# Side-chain swaps in a minibinder against an SseB N-terminal domain-containing protein

The target was an SseB protein N-terminal domain-containing protein from Oscillospiraceae.

Target sequence, possibly a single domain: MTLKEAKHNYLTSPNDETYRDFCAALQNSKMFMLAEWNLTKSEEQQFKDFEPDDVIHIDTKMLPVAFEFDENRWIIPVFSDRSSITDRYSKKYTVLECNSRTVLVTYNAYKKVTGKEIRILLDMNSEPLDFDDEELLYSK

Starting binder sequence: SKPKTYEDAFEESAEKILEAREAEYGEESEKVLAKLRRNTPRLSDDSLQPTGEVDEFGRAIFNLKVPERLPPPQ

Modelled complex:
Amino acid sequence: MTLKEAKHNYLTSPNDETYRDFCAALQNSKMFMLAEWNLTKSEEQQFKDFEPDDVIHIDTKMLPVAFEFDENRWIIPVFSDRSSITDRYSKKYTVLECNSRTVLVTYNAYKKVTGKEIRILLDMNSEPLDFDDEELLYSK
Amino acid sequence: SKPKTYEDAFEESAEKILEAREAEYGEESEKVLAKLRRNTPRLSDDSLQPTGEVDEFGRAIFNLKVPERLPPPQ
């Protein structure tokens, strides 16, 4: 069962079984985040010499996208597959392929630095479902 | 007036960031960033490390360790 299918099932028939299937799908599926590169001038020079198919071997700073929804909440958009990301966003941001552990690290970092409620929003543009670390840590 | 959607809030935040960074981003910087956007880095559990710092918009700054070999261009 794909993450998108598990999300759909939970949204249309919310119960303990569909919730469990959704959490399991989160923990066993790849997901996609948006990010910006935060390059220094020196790092820009290093990247100018790379060809599109070169292996990237430098450490750098990155800003996984999150946004303030209101005074009390920040949102981290996450996507179930590459096709769920509209072209507008995939053209303006770097797309990161990741797993639920990376999403959890991102969630915890934002919770620590903002001191606010953090929601992870799956598929913002198509059947959106928000959740938090409880789903990422679910073990039943 | 109607309630703000998630998309509205995201686009509002994105516009503020773009306006603030437009002066820092030259044509050469955009070419480098466009090249990087064509790749989809696959992250391992250790790839993103929080720095504890934030940018001027309150977004968390992470160190990205270079991921394992990226696939060929899309």

All structures and outcomes described here were predicted by computation, and none was measured in the laboratory.

## The first strand and the loop before the third

Trial 1 made the swap Arg42Glu in the binder's first strand, where arginine formed a salt bridge with target Glu97. Predicted binding was reduced. The glutamate paired with target Arg82 and touched Val95, while binder Thr40 lost its hydrogen bond to that arginine. The new pairing probably did not repay the lost interactions.

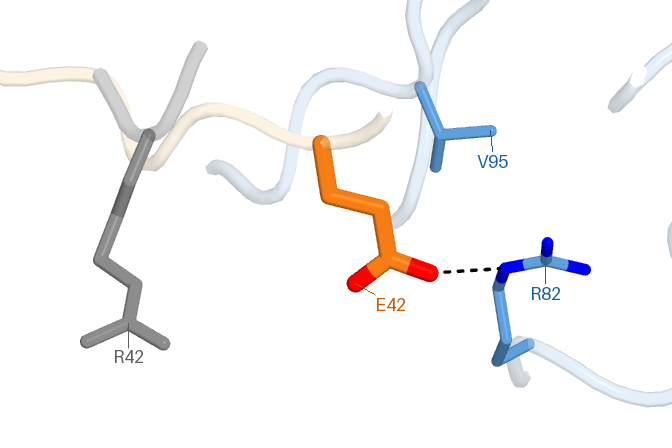
Arg42Glu, with the old binder overlaid on the new pose, the old side chain gray, the new one orange, and target Arg82 and Val95 blue. Here and below, any dashes link polar atoms that lie close in one sampled model; a bond that most other predictions lack is treated as absent in the text.

Trial 2 introduced Gly58Trp at a binder loop glycine that grazed target Trp74, Tyr110, Val113 and Thr114. The swap was predicted to weaken binding greatly. No reliable complex emerged, possibly because the indole ring had no room.

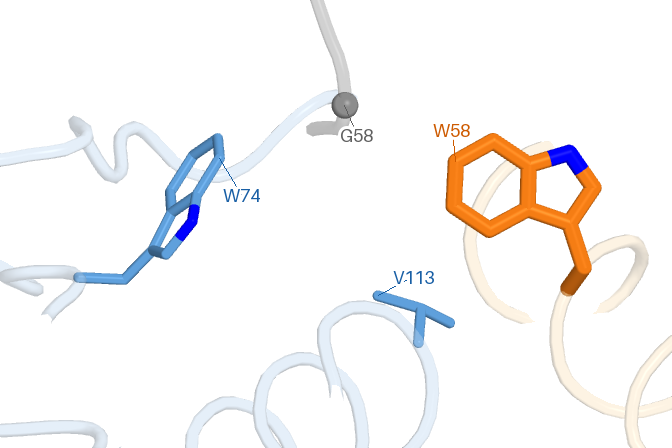
Gly58Trp overlaid on the earlier pose, near target Trp74 and Val113.

In trial 3, Gly58Thr put a smaller side chain at the same site. Predicted binding again fell sharply, with no dependable pose. The two results suggested that the loop needed either glycine's small size or a backbone conformation that other residues adopt poorly.

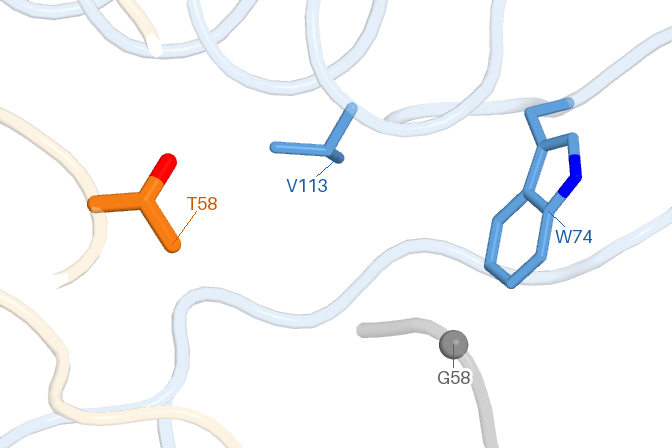
Gly58Thr overlaid on the earlier pose, near target Trp74 and Val113.

Trial 4 combined Lys35Glu, Arg59Gln and Leu64Phe. In the binder's second helix, Lys35 hydrogen-bonded to the target backbone at Phe47 and Phe50. Binder loop residue Arg59 paired with target Glu36 and lay against Leu63, Trp74 and Tyr110, while third-strand Leu64 touched target Trp37 and Met62. Predicted binding was greatly reduced. The binder could not be placed reliably, and no single swap could be blamed.

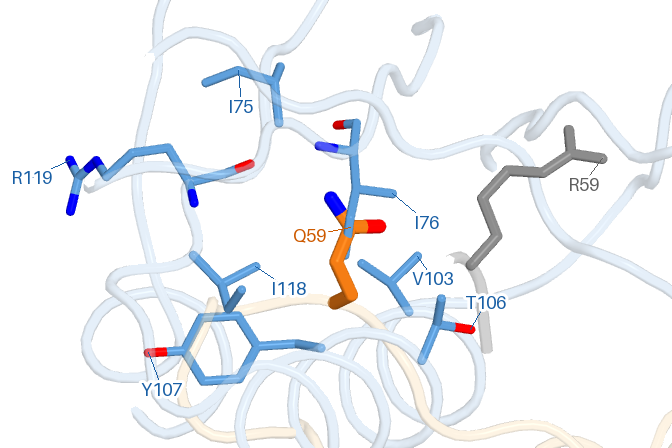
Arg59Gln overlaid on the earlier pose, with target residues including Ile75, Thr106 and Tyr107.

## The third strand and the helices

Trial 5 tested Glu68Ala in the binder's third strand, where glutamate had no persistent target contact. Predicted binding improved, and this became the best design so far. The alanine formed a backbone hydrogen bond with target Ile56 and touched Ile58. In this sequence context, it may have helped the strand settle against the target.

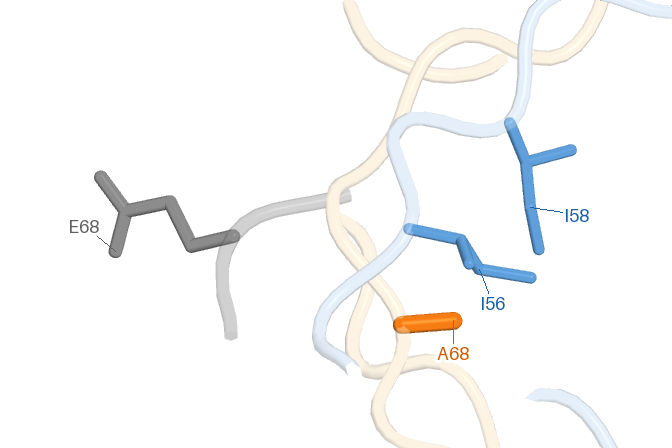
Glu68Ala beside target Ile56 and Ile58, with the old binder overlaid on the new pose.

Trial 6 made Tyr6Gln in the binder's first helix, replacing a ring that rested on target Phe69, Ile75, Leu121 and Pro128. The swap was predicted to weaken binding. Glutamine kept these contacts except Pro128, and binder Glu7 lost target Asn125. A polar amide probably suited this hydrophobic patch less than an aromatic ring did.

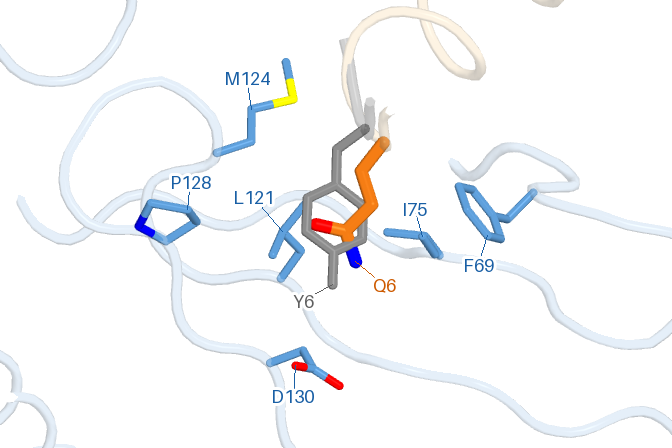
Tyr6Gln among target Phe69, Ile75, Leu121 and Pro128.

In trial 7, Pro67Glu replaced a third-strand proline that lightly brushed target Val55, Ile56 and His57. Predicted binding was improved, and the swap was carried forward with Glu68Ala. The glutamate itself made little contact, but binder Thr51 and Asn63 now reached target Lys61. Removing proline's backbone constraint may have allowed a more regular strand.

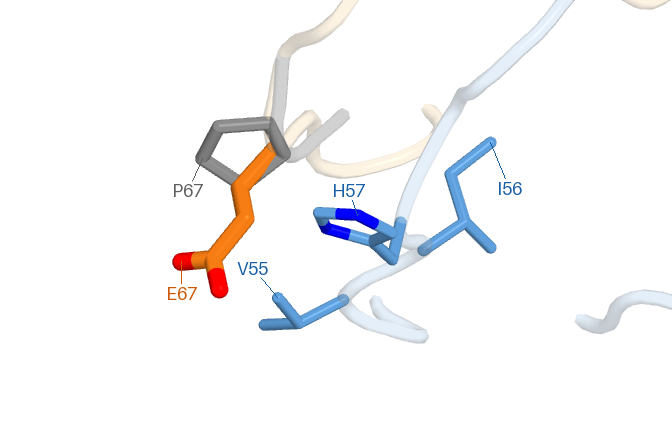
Pro67Glu alongside target Val55, Ile56 and His57.

Trial 8 joined Glu11Ser, Leu36Arg and Arg59Lys. Binder Glu11, in the first helix, paired with target Arg88; binder Leu36, in the second, touched target Trp37 and Phe47; and binder Arg59 paired with target Glu36. Predicted binding dropped steeply, leaving no trustworthy pose. Disrupted salt bridges or a charge in a hydrophobic site could each have contributed.

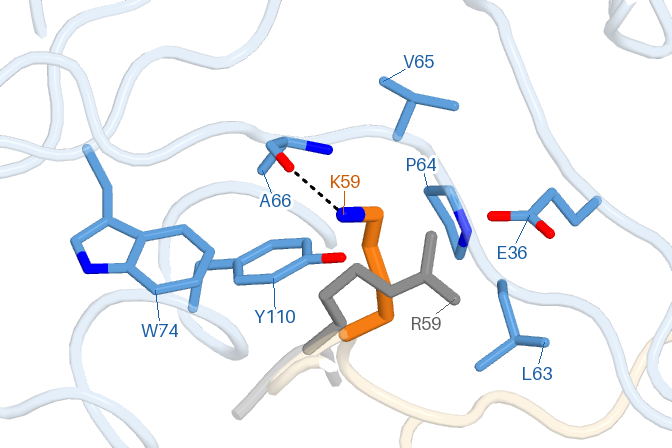
Arg59Lys with target Glu36, Leu63, Trp74 and Tyr110.

Trial 9 combined Lys4Glu, Arg59Phe and Leu64Phe. Lys4, near the binder's N terminus, hydrogen-bonded to the backbone of target Phe69, binder Arg59 held its salt bridge, and binder Leu64 touched target Trp37, Ile58 and Met62. Together the swaps were predicted to weaken binding greatly. Binder Glu4 had no lasting contact, and Phe59 touched only target Ala66. Binder Phe64 kept its backbone bond to target Thr60 but lost Ile58. Losing the arginine's network was a plausible cause, though it was not isolated.

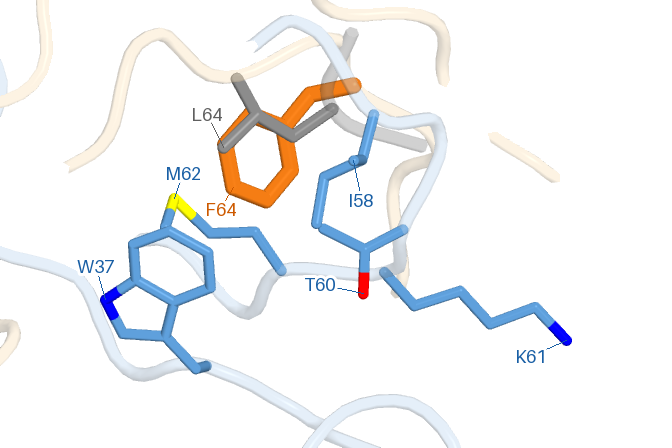
Leu64Phe among target Trp37, Ile58, Thr60 and Met62.

Trial 10 placed Arg69Trp in the third strand, where arginine touched target Asp53 and hydrogen-bonded to its backbone. Predicted binding was essentially unchanged, and the swap was not kept. Tryptophan still touched that aspartate without the hydrogen bond, suggesting that the bond contributed little.

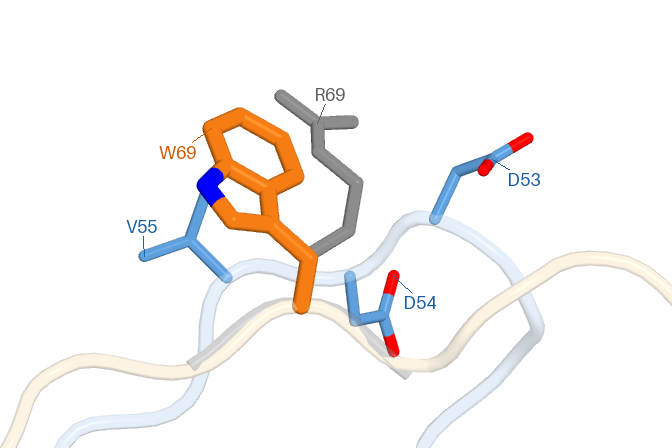
Arg69Trp near target Asp53, Asp54 and Val55.

## The first helix and the first two strands

Trial 11 brought together Leu18Arg, Thr40Asp and Pro41Ile. Binder Leu18, in the first helix, had no stable target contact. Loop residue Thr40 hydrogen-bonded to target Arg82 and touched Val95, and first-strand Pro41 lay against target Thr94 and Leu96. The combination was predicted to strengthen binding, and all three swaps entered the best design so far.

Binder Asp40 formed a salt bridge with target Arg82. Binder Ile41 added contact with target Trp37 and a backbone hydrogen bond to Val95, consistent with gaining the amide hydrogen that proline lacks. Binder Arg18 still made no stable contact, so the other two swaps were the likelier contributors, although neither was tested alone.

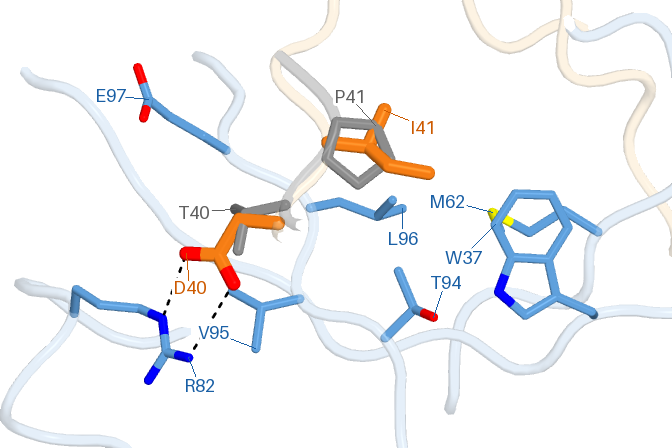
Pro41Ile and Thr40Asp with target Trp37, Arg82 and Thr94 through Glu97.

Trial 12 made Ala9Tyr in the first helix, where alanine touched target Phe67 and Phe69. Predicted binding stayed about level, so alanine remained. Tyrosine met the same rings, and its extra bulk apparently brought no net benefit.

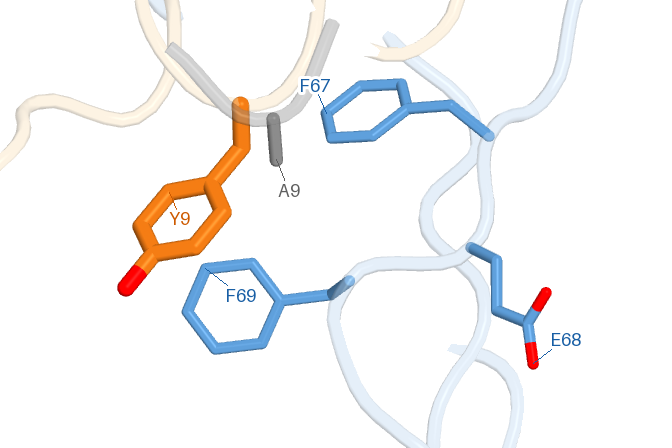
Ala9Tyr beside target Phe67, Glu68 and Phe69.

In trial 13, Asn39Leu altered a binder loop residue that only skimmed target Thr94. The swap made little difference to predicted binding and was dropped. Leucine reached target Trp37, but losses elsewhere, including the close packing of binder Asp40 against target Arg82, may have offset this.

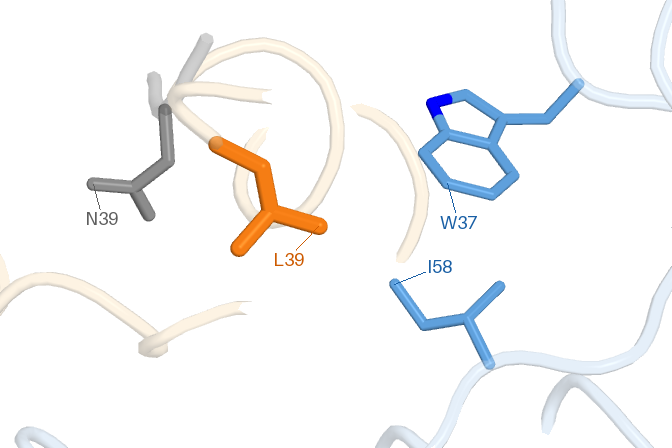
Asn39Leu near target Trp37 and Ile58.

Trial 14 tested Leu48Phe in the second strand, where leucine loosely approached a target patch including Met62, Pro64, Leu96 and Thr102. Predicted binding was effectively unchanged, and leucine was retained. Phenylalanine sat more closely against target Met62, Pro64 and Leu96, so the contacts did not explain the lack of gain.

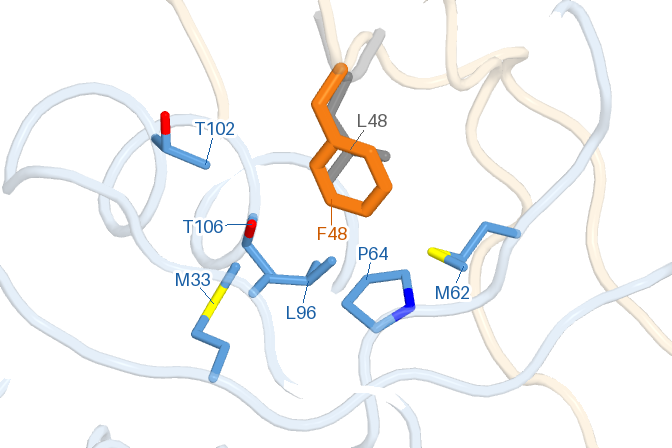
Leu48Phe among target Met62, Pro64, Leu96 and Thr102.

## The helices, the third strand and its adjoining loop

Trial 15 combined Phe10Leu, Glu11Val and Asn63Pro. In the first helix, binder Phe10 nestled among target Val65, Phe67, Tyr89, Tyr93 and Met124, and binder Glu11 paired with target Arg88. Third-strand Asn63 hydrogen-bonded to target Lys61. A large reduction in predicted binding followed. Leucine no longer reached target Val65, and both the salt bridge and the hydrogen bond disappeared. Any of these losses, or proline's strain on the strand, could have mattered.

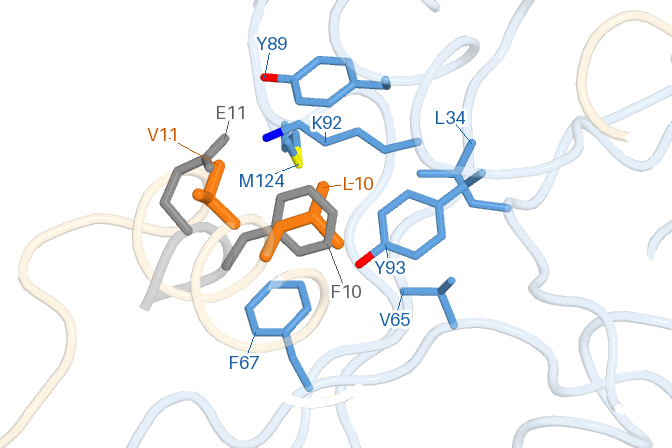
Phe10Leu and Glu11Val with target Val65, Phe67, Tyr89, Lys92 and Tyr93.

Trial 16 introduced Lys35Met, Leu48Glu and Ala60Leu. Binder Lys35 lay loosely near target Phe47, binder Leu48 bordered its largely hydrophobic patch, and loop residue Ala60 touched target Tyr110. These swaps were predicted to weaken binding severely. Yet methionine contacted target Phe47, glutamate hydrogen-bonded to target Thr102, and the new leucine added target Ala109 and Val113. Partial burial of a charge or crowding of the loop may have outweighed those additions.

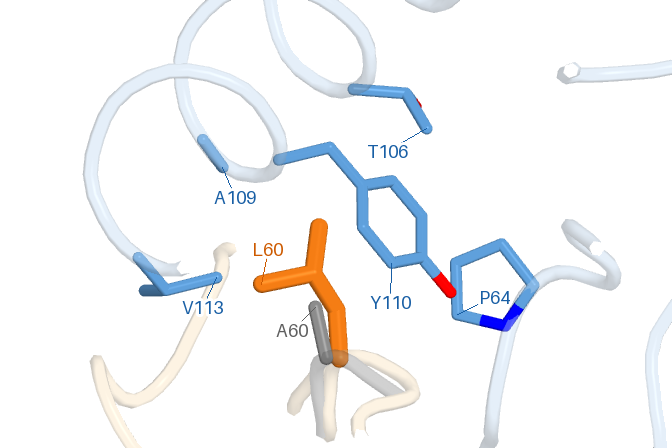
Ala60Leu against target Ala109, Tyr110 and Val113.

Trial 17 joined Ala9Tyr, Thr51Ser and Ala68Pro. Binder Ala9 touched target Phe67 and Phe69, loop residue Thr51 touched target Lys61, and binder Ala68 shared a backbone hydrogen bond with target Ile56. Predicted binding hardly moved, and none of the swaps was kept. Tyrosine retained alanine's partners, serine only brushed the lysine, and proline rested on the isoleucine without the hydrogen bond. A new salt bridge from binder Glu53 to target Lys61 may have compensated.

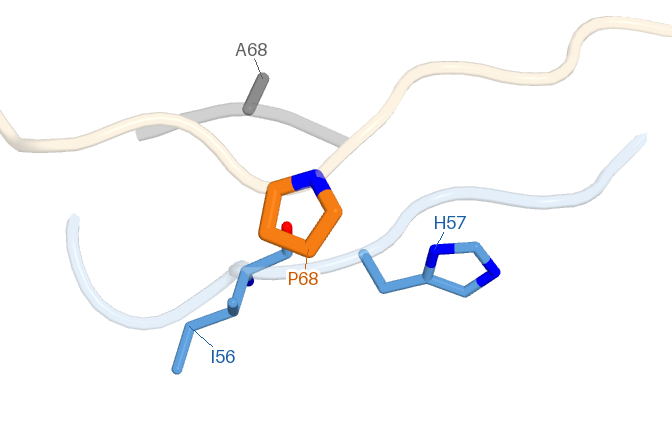
Ala68Pro beside target Ile56 and His57.

Trial 18 made Ala68Glu, restoring the starting residue at the binder position bonded to target Ile56. Predicted binding was about the same, and alanine stayed. Glutamate lost the backbone bond and made no persistent contact. Alanine's earlier advantage therefore seemed to depend on context, perhaps becoming dispensable after the intervening swaps.

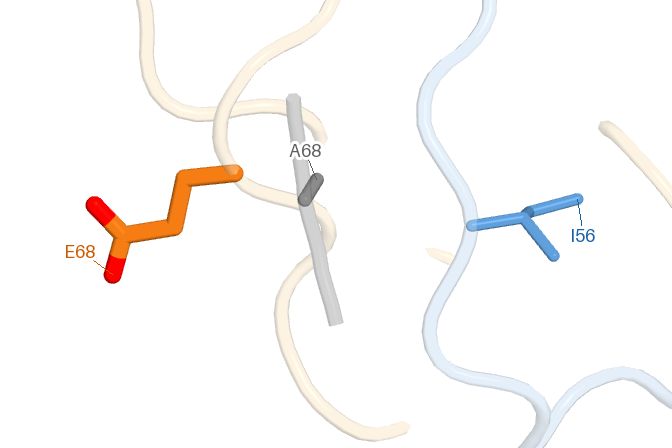
Ala68Glu near target Ile56.

## The whole interface

The overall best design came from trial 11 and carried Leu18Arg, Thr40Asp, Pro41Ile, Pro67Glu and Glu68Ala. Its interface was modelled with confidence, and its predicted binding was greatly improved over the start.

Final binder sequence: SKPKTYEDAFEESAEKIREAREAEYGEESEKVLAKLRRNDIRLSDDSLQPTGEVDEFGRAIFNLKVEARLPPPQ

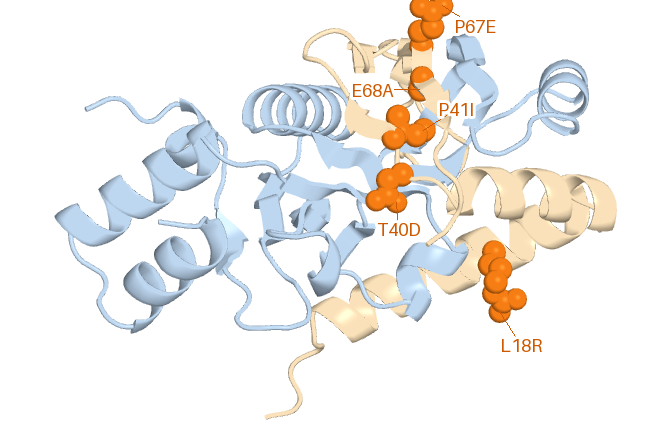
The final complex, with the target pale blue, the binder pale orange and the side chains that differ from the start as orange spheres.

The predictions favored a binder whose strands paired with the target backbone at Val95 and Glu97 and along Asp53 to Met62. Improvements accompanied glutamate in place of proline at binder position 67 and, within one combined trial, an acid at 40 facing target Arg82 and a branched hydrophobic residue at 41. Alanine at 68 helped only in the earlier context.

Single swaps supported keeping an aromatic ring at binder position 6, arginine at 42 opposite target Glu97, and especially glycine at 58. Combined swaps suggested, less certainly, keeping binder Phe10, Leu36 and Leu64 on their hydrophobic patches, and binder Glu11 and Arg59 opposite target Arg88 and Glu36. Larger or more hydrophobic side chains at binder positions 9, 39, 48 and 69 brought no predicted gain. The predictions argued against added bulk at 58, charge reversal at 42 and, tentatively, charged residues at 36 or 48.